Client: An arginine stands out among the leucines of this largely helical site on an HTH cro/C1-type domain-containing protein from Pseudomonadota.

The target sequence is: MDKRYATLTLPQQLELRKKAISDVLANPQWSLAQAVRHLKKTMHLTTAELAQLAGISFRTLQDIEREKSEGTVQTMNRVFGVLGLKLGVVRVSHDDEFRAVSAPESAHEA

The starting minibinder, 88 residues long, is: SNLTLNVEVPEDGILDDEDKREARKALRKLLRKVRSKRAKRILREGIEYLKEVAPEDALFLIRLVAQDLGIPANIKYFKGGRGRRRAQ

Modelled complex:
Amino acid sequence: MDKRYATLTLPQQLELRKKAISDVLANPQWSLAQAVRHLKKTMHLTTAELAQLAGISFRTLQDIEREKSEGTVQTMNRVFGVLGLKLGVVRVSHDDEFRAVSAPESAHEA
Amino acid sequence: SNLTLNVEVPEDGILDDEDKREARKALRKLLRKVRSKRAKRILREGIEYLKEVAPEDALFLIRLVAQDLGIPANIKYFKGGRGRRRAQ
Repeated sequence: MDKRYATLTLPQQLELRKKAISDVLANPQWSLAQAVRHLKKTMHLTTAELAQLAGISFRTLQDIEREKSEGTVQTMNRVFGVLGLKLGVVRVSHDDEFRAVSAPESAHEA
Repeated sequence: SNLTLNVEVPEDGILDDEDKREARKALRKLLRKVRSKRAKRILREGIEYLKEVAPEDALFLIRLVAQDLGIPANIKYFKGGRGRRRAQ
């Protein structure tokens, strides 16, 4: 079977992960399925590879990706745990609260 | 034949220096058991990068090393503070 990681070095894979982290944090409106699809694309992972990295079954991840299941909080934390992230609570806002206090632009201030 | 990467990590998945040292010890045990130059290179690189990687990134690196080797990663989570589980 093809080794998808065989063409990337460990530092290269870590850099792709840093980008994936940044993208997820910049897009809190994404569903889990959207985040999973983005992680796979950005990090050059198959569904099987991502499931193995997250420590969940292939079927569980596939169901989430295909929107057959929303996943449990534990499963979501395992998937986001690949990026060193976990679910938390935020205040509900009727405006752009996500941008007002922790906007990604402030992290990129030149 | 029955190689598995066994590592205990904190429940939050953030590895301090002691946790990284335990992970590197596990990788060094595998390094003595694997035969191929490719497997040895992957393990040596993992050992070195575990020294440099941020605490938040170490678990991913451990899982990635196991995946590149084609072996299972058995990650056991422990509760409590970092380094506090060491009574020995």

How do they meet?

Consultant: That arginine is the target's Arg17, which forms a salt bridge with binder Asp57. The binder's third helix supplies most of the interface, while Tyr49 on its second helix touches target Pro11. All structures and outcomes here come from computation, not from laboratory measurement.

Client: What does Q67D do, on the third helix?

Consultant: It is predicted to impair binding. Binder Gln67 lies against target Glu49, Gln52 and Leu53, hydrogen bonding to Gln52 and the Glu49 backbone. The mutant cannot be placed reliably, so its contacts are unknown, though a negative charge near Glu49 is plausibly unwelcome.

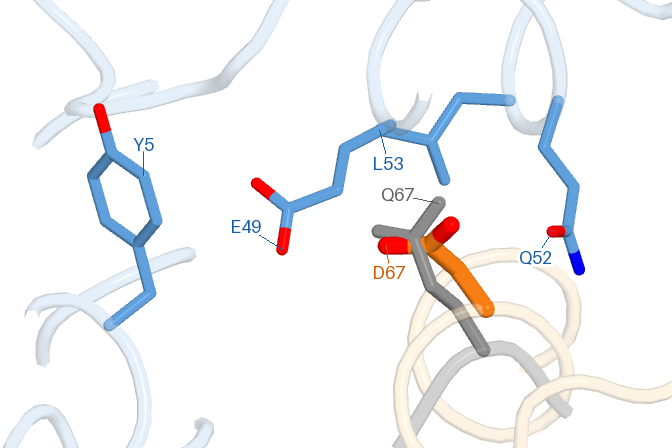
Q67D near target Glu49, Gln52 and Leu53, with the old side chain gray, the new one orange and target residues blue. Only one of the repeated predictions is pictured each time, with dashes for its possible hydrogen bonds; a bond that most other predictions lack is treated as absent in the text.

Client: And Y49F+D57E?

Consultant: Predicted binding is about the same, so the starting design stays. Binder Phe49 reaches target Leu10 and Leu14 as well as Pro11. Binder Glu57 leaves Arg17, touching target Leu14 and pairing with Lys18 instead, so one salt bridge may substitute for the other.

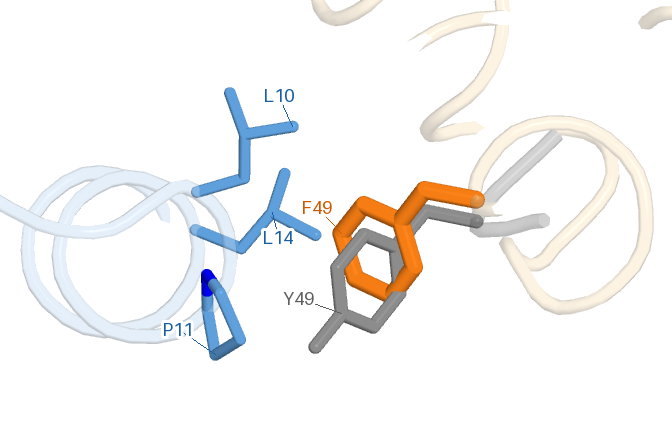
Y49F beside target Leu10, Pro11 and Leu14.

Client: How does L64F fare?

Consultant: Predicted affinity hardly moves. Binder Leu64 rests on target Leu10 and Gln13. Phenylalanine keeps both and adds Leu53, but the extra reach brings no evident benefit.

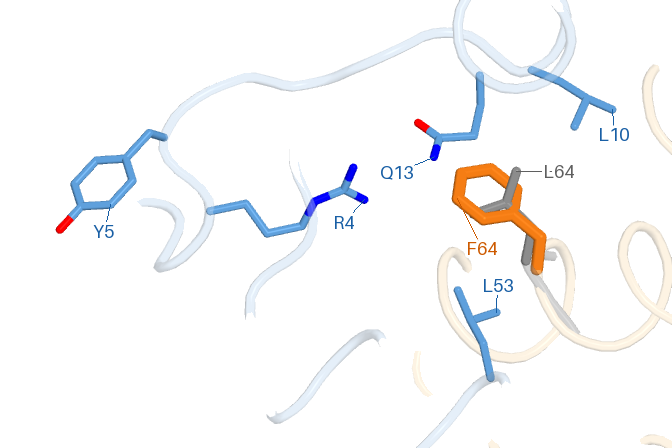
L64F among target Leu10, Gln13 and Leu53.

Client: What about Q67L?

Consultant: Predicted binding is stronger, and this mutant becomes the running best. Leucine gives up the glutamine's hydrogen bonds yet still sits against target Glu49, Gln52 and Leu53. Taken with Q67D, this suggests that the spot prefers nonpolar cover for Leu53 and the carbon portions of its polar neighbors. Surface hydrogen bonds often earn little, because water can supply them too.

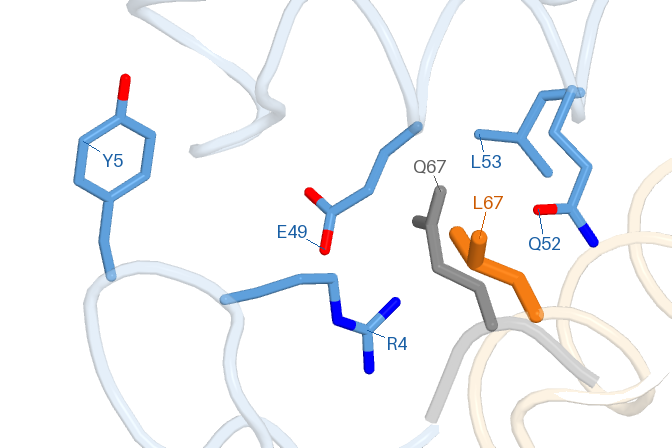
Q67L with target Glu49, Gln52 and Leu53.

Client: What does Y49F do alone on that design?

Consultant: It leaves predicted binding essentially unchanged. Either ring contacts target Leu10 and Pro11, so the tyrosine hydroxyl seems dispensable.

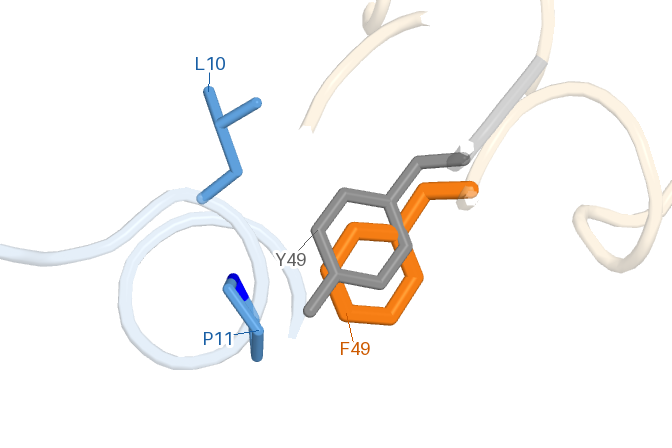
Y49F next to target Leu10 and Pro11.

Client: And E45N, on the second helix?

Consultant: Predicted affinity is similar. Both side chains only graze target Leu10. Elsewhere, binder Asp57 loses its close packing with target Arg17, and binder Phe60 with target Leu53, at no apparent cost.

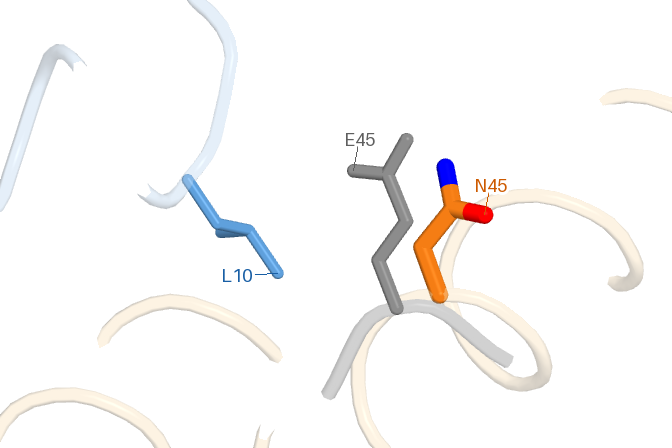
E45N near target Leu10.

Client: What comes of Y49H+V65L?

Consultant: There is no real change in predicted binding. Histidine keeps the tyrosine's contacts with target Leu10 and Pro11, so various rings seem to serve. Binder Val65 skims Leu10, while its replacement has no consistent contact with the target.

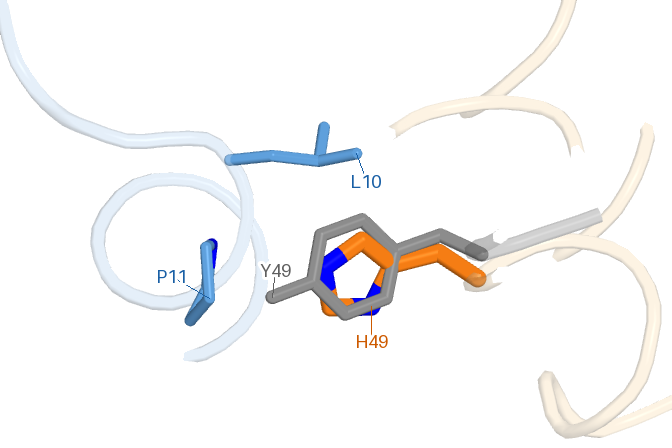
Y49H beside target Leu10 and Pro11.

Client: How about D68E, at the end of the third helix?

Consultant: Predicted binding holds level. Binder Asp68 has a salt bridge with target Arg4, whereas glutamate merely brushes target Leu8 and Leu10. Binder Leu61 also slips off Leu10. That salt bridge appears to be worth little.

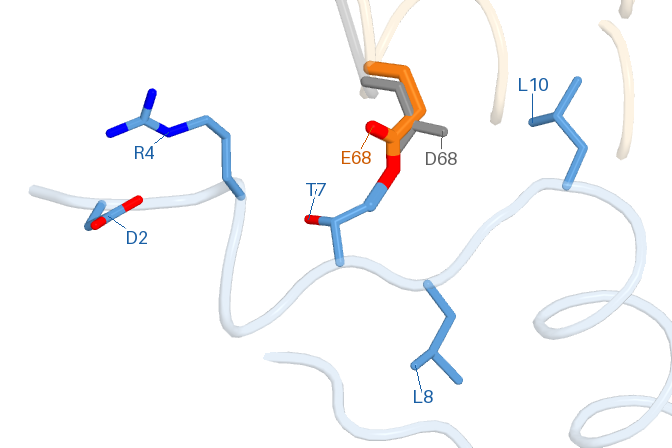
D68E with target Arg4, Leu8 and Leu10.

Client: And R38K+D57Y?

Consultant: Predicted affinity is much lower. Binder Tyr57 still leans on target Arg17 but cannot form the aspartate's salt bridge. On the second helix, Lys38 loses the arginine's faint contact with target Asp2, and the backbone hydrogen bond between binder Ile71 and target Gln52 also goes. The lost charge pair is a likely cause, but this mutant cannot separate the mutations.

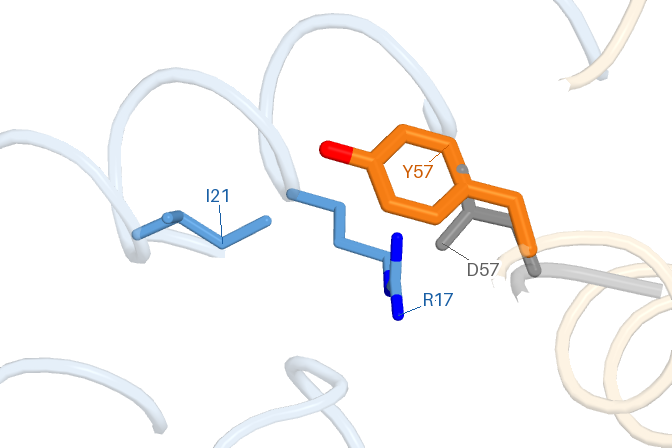
D57Y near target Arg17 and Ile21.

Client: What happens with D57W+A66T?

Consultant: The pair is predicted to impair binding severely. Tryptophan spreads across target Leu14, Arg17, Lys18 and Ile21, but the salt bridge is gone. The binder shifts, bringing its Leu64 against target Tyr5, while its residue 66 stays at the fringe of target Gln52. Broader contact apparently fails to replace the charge, although the threonine could share the blame.

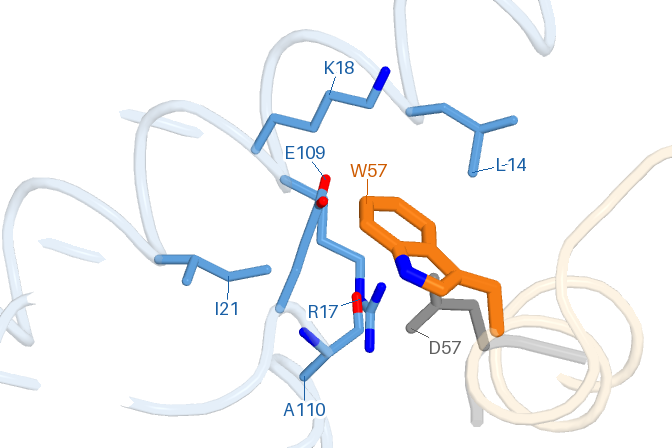
D57W among target Leu14, Arg17, Lys18 and Ile21.

Client: And R38K by itself?

Consultant: Predicted binding is much as before, with only the glancing contact to target Asp2 lost. That points to D57Y as the damaging half of R38K+D57Y.

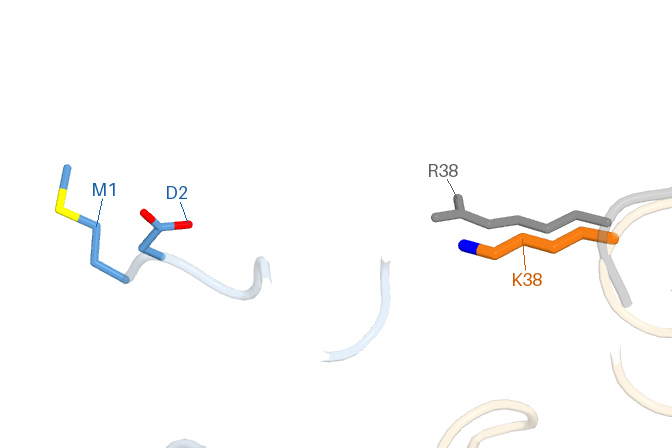
R38K near target Met1 and Asp2.

Client: What does R63M do, on the third helix?

Consultant: It has little effect on predicted affinity. Methionine lies against target Leu53 as the arginine does, so a long uncharged chain seems adequate in this design. The packing of binder Asp57 and Phe60 loosens as it does with E45N.

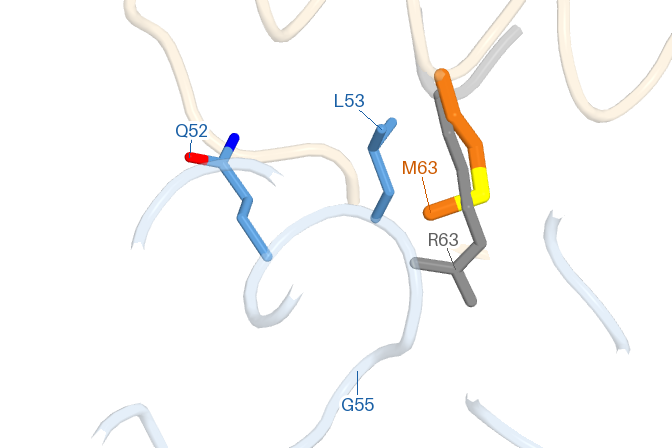
R63M beside target Gln52, Leu53 and Gly55.

Client: How does E56F+F60L turn out?

Consultant: Predicted binding is weaker, so the running best still carries only Q67L. Binder Phe60 nestles among target Leu14, Arg17, Met43, Leu53 and Val82, and leucine retains just Arg17 and Val82. Binder residue 56 trades a light touch on Arg17 for contact with target Gly84, and other contacts along the helix rearrange. An underfilled pocket is a reasonable explanation, though neither mutation is isolated.

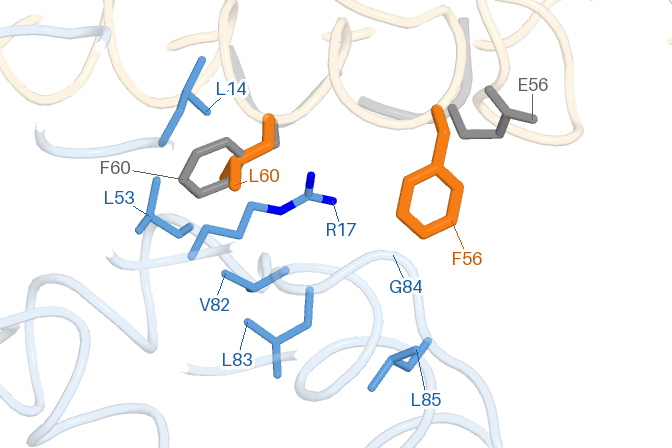
E56F+F60L with target Leu14, Arg17, Leu53, Val82 and Gly84.

Client: What about D68N?

Consultant: It is predicted to improve binding and joins Q67L in the running best. The salt bridge to target Arg4 gives way to a hydrogen bond with target Gln13, and binder Leu64 gains contact with target Tyr5. A neutral amide may sit more comfortably than either acid at the edge of this nonpolar patch.

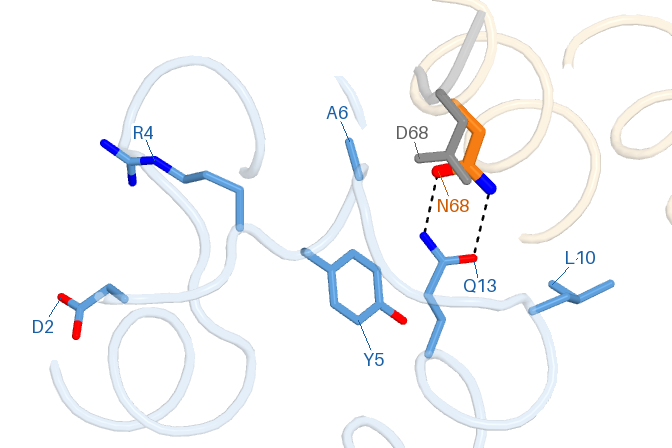
D68N among target Arg4, Tyr5 and Gln13.

Client: And K29R+L61I?

Consultant: Predicted affinity is higher, and both mutations are carried forward. Their own contacts do not explain why. Binder residue 29, on the first helix, has no lasting target contact either way, and residue 61 goes from grazing target Leu10 to grazing Leu14. The effect may be indirect, since binder Glu45 now settles onto Leu10 and binder Arg63 hydrogen bonds to the backbone of target Gln52. Neither mutation can be credited alone.

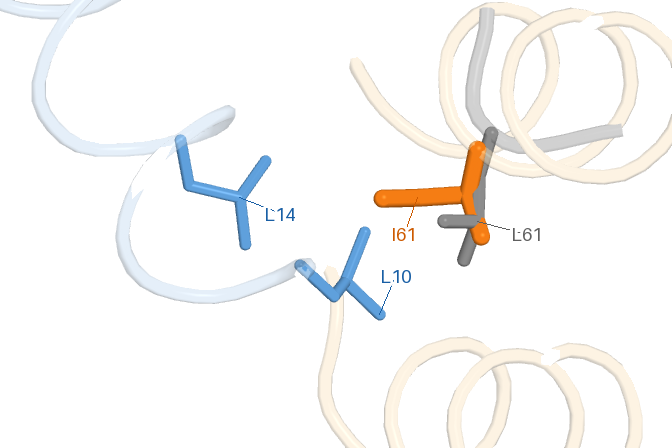
L61I near target Leu10 and Leu14.

Client: What does F78Y do?

Consultant: Predicted binding stays about the same. This position on the binder's second strand does not engage the target with either ring.

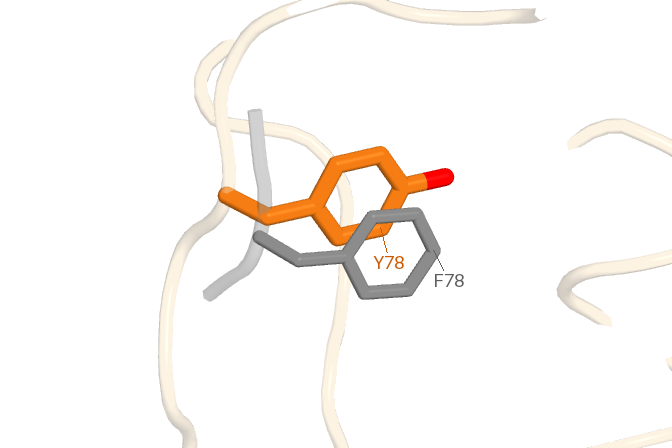
F78Y, with no target residue near enough to be drawn.

Client: And R63K?

Consultant: This mutant has weaker predicted binding. Lysine still touches target Leu53, but the hydrogen bond moves from the backbone of Gln52 to that of Leu53. Binder Arg38 loses its hydrogen bond to the target's Ala6 backbone, and binder Phe60 and Leu64 lose target Leu53 and Tyr5, respectively. Since methionine is tolerated in an earlier design, the cost may reflect altered seating more than a strict need for arginine.

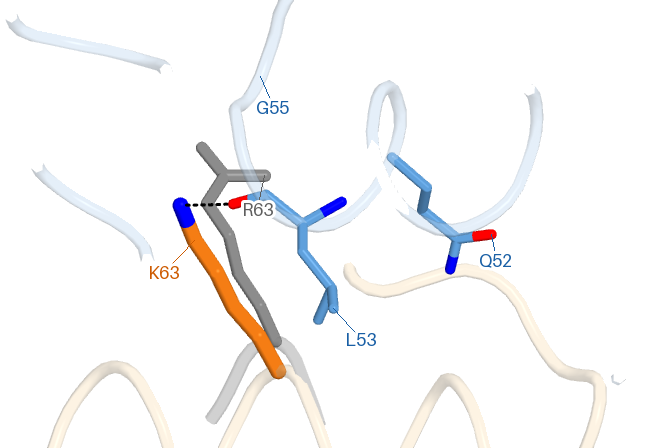
R63K beside target Gln52, Leu53 and Gly55.

Client: What does E45N do on the present running best?

Consultant: Here predicted binding is far weaker. Binder Glu45 now rests against target Leu10, which the shorter asparagine scarcely reaches, and binder Arg38, Phe60 and Leu64 lose the same contacts as with R63K. The mutation is probably harmless in the earlier design because Glu45 has little contact to lose there. Tolerance in one design need not carry over to the next.

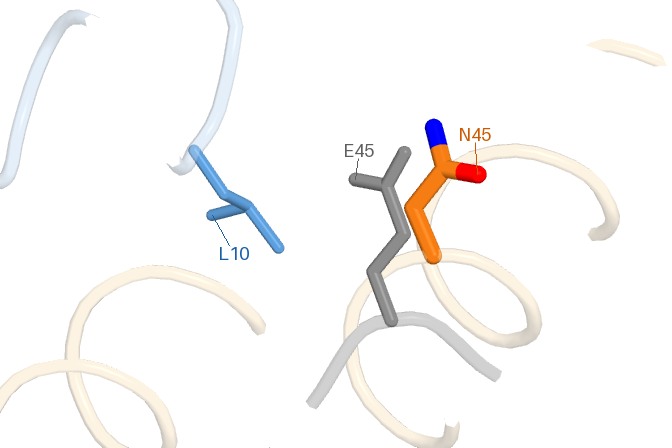
E45N alongside target Leu10.

Client: How about F60D?

Consultant: Predicted affinity is lower. In the running best, the ring contacts target Tyr5, Leu14, Arg17, Leu53 and Val82. Aspartate keeps only Arg17, forming a salt bridge with it. The binder shifts, its Asp57 pairing with target Lys18 and its Tyr49 leaving target Leu10 and Leu14. New charge pairs seem a poor exchange for the lost nonpolar contact.

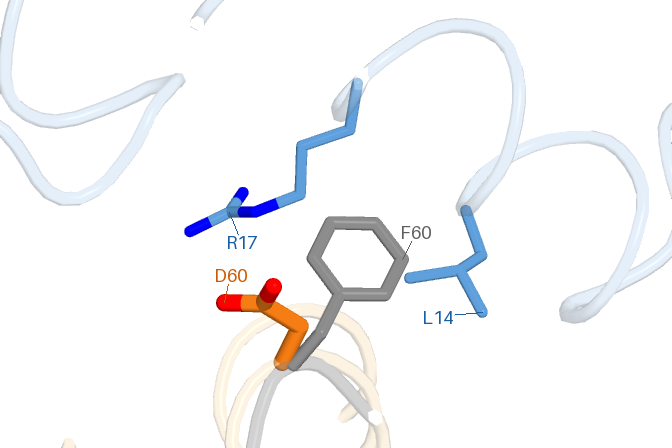
F60D near target Leu14 and Arg17, with the old binder laid onto the new pose.

Client: Which design is best overall?

Consultant: It is K29R+L61I+Q67L+D68N, with much stronger predicted binding than the start and a confidently modelled interface.

Its sequence is: SNLTLNVEVPEDGILDDEDKREARKALRRLLRKVRSKRAKRILREGIEYLKEVAPEDALFIIRLVALNLGIPANIKYFKGGRGRRRAQ

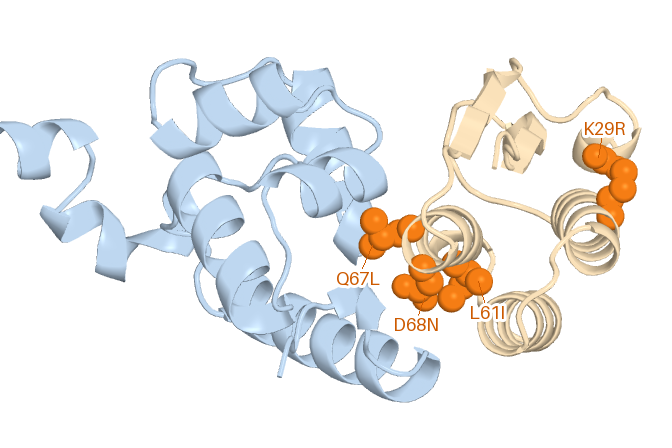
The whole final complex, with the target pale blue, the binder pale orange and the side chains of K29R+L61I+Q67L+D68N as orange spheres.

Client: So what does this target want from a binder?

Consultant: The predictions favor a helix with a nonpolar face and polar anchors at its ends. An acid at binder position 57 pairs with target Arg17, and the ring of binder Phe60 fills the pocket beside it. Binder Leu64 covers target Tyr5, Leu10, Gln13 and Leu53, while binder Leu67 lies along Glu49, Gln52 and Leu53. A neutral amide at binder position 68 hydrogen bonds to Gln13.

Around that core, the predictions favor binder Glu45 and a ring at 49 against target Leu10. Binder Arg38 and Arg63 reach the target's backbone at Ala6 and Gln52, and binder Ile71 adds a backbone hydrogen bond with Gln52.

They argue against a bulky aromatic at binder position 57, a smaller or charged residue at 60 and aspartate at 67. Once the surrounding contacts have formed, they also disfavor asparagine at 45 and lysine at 63.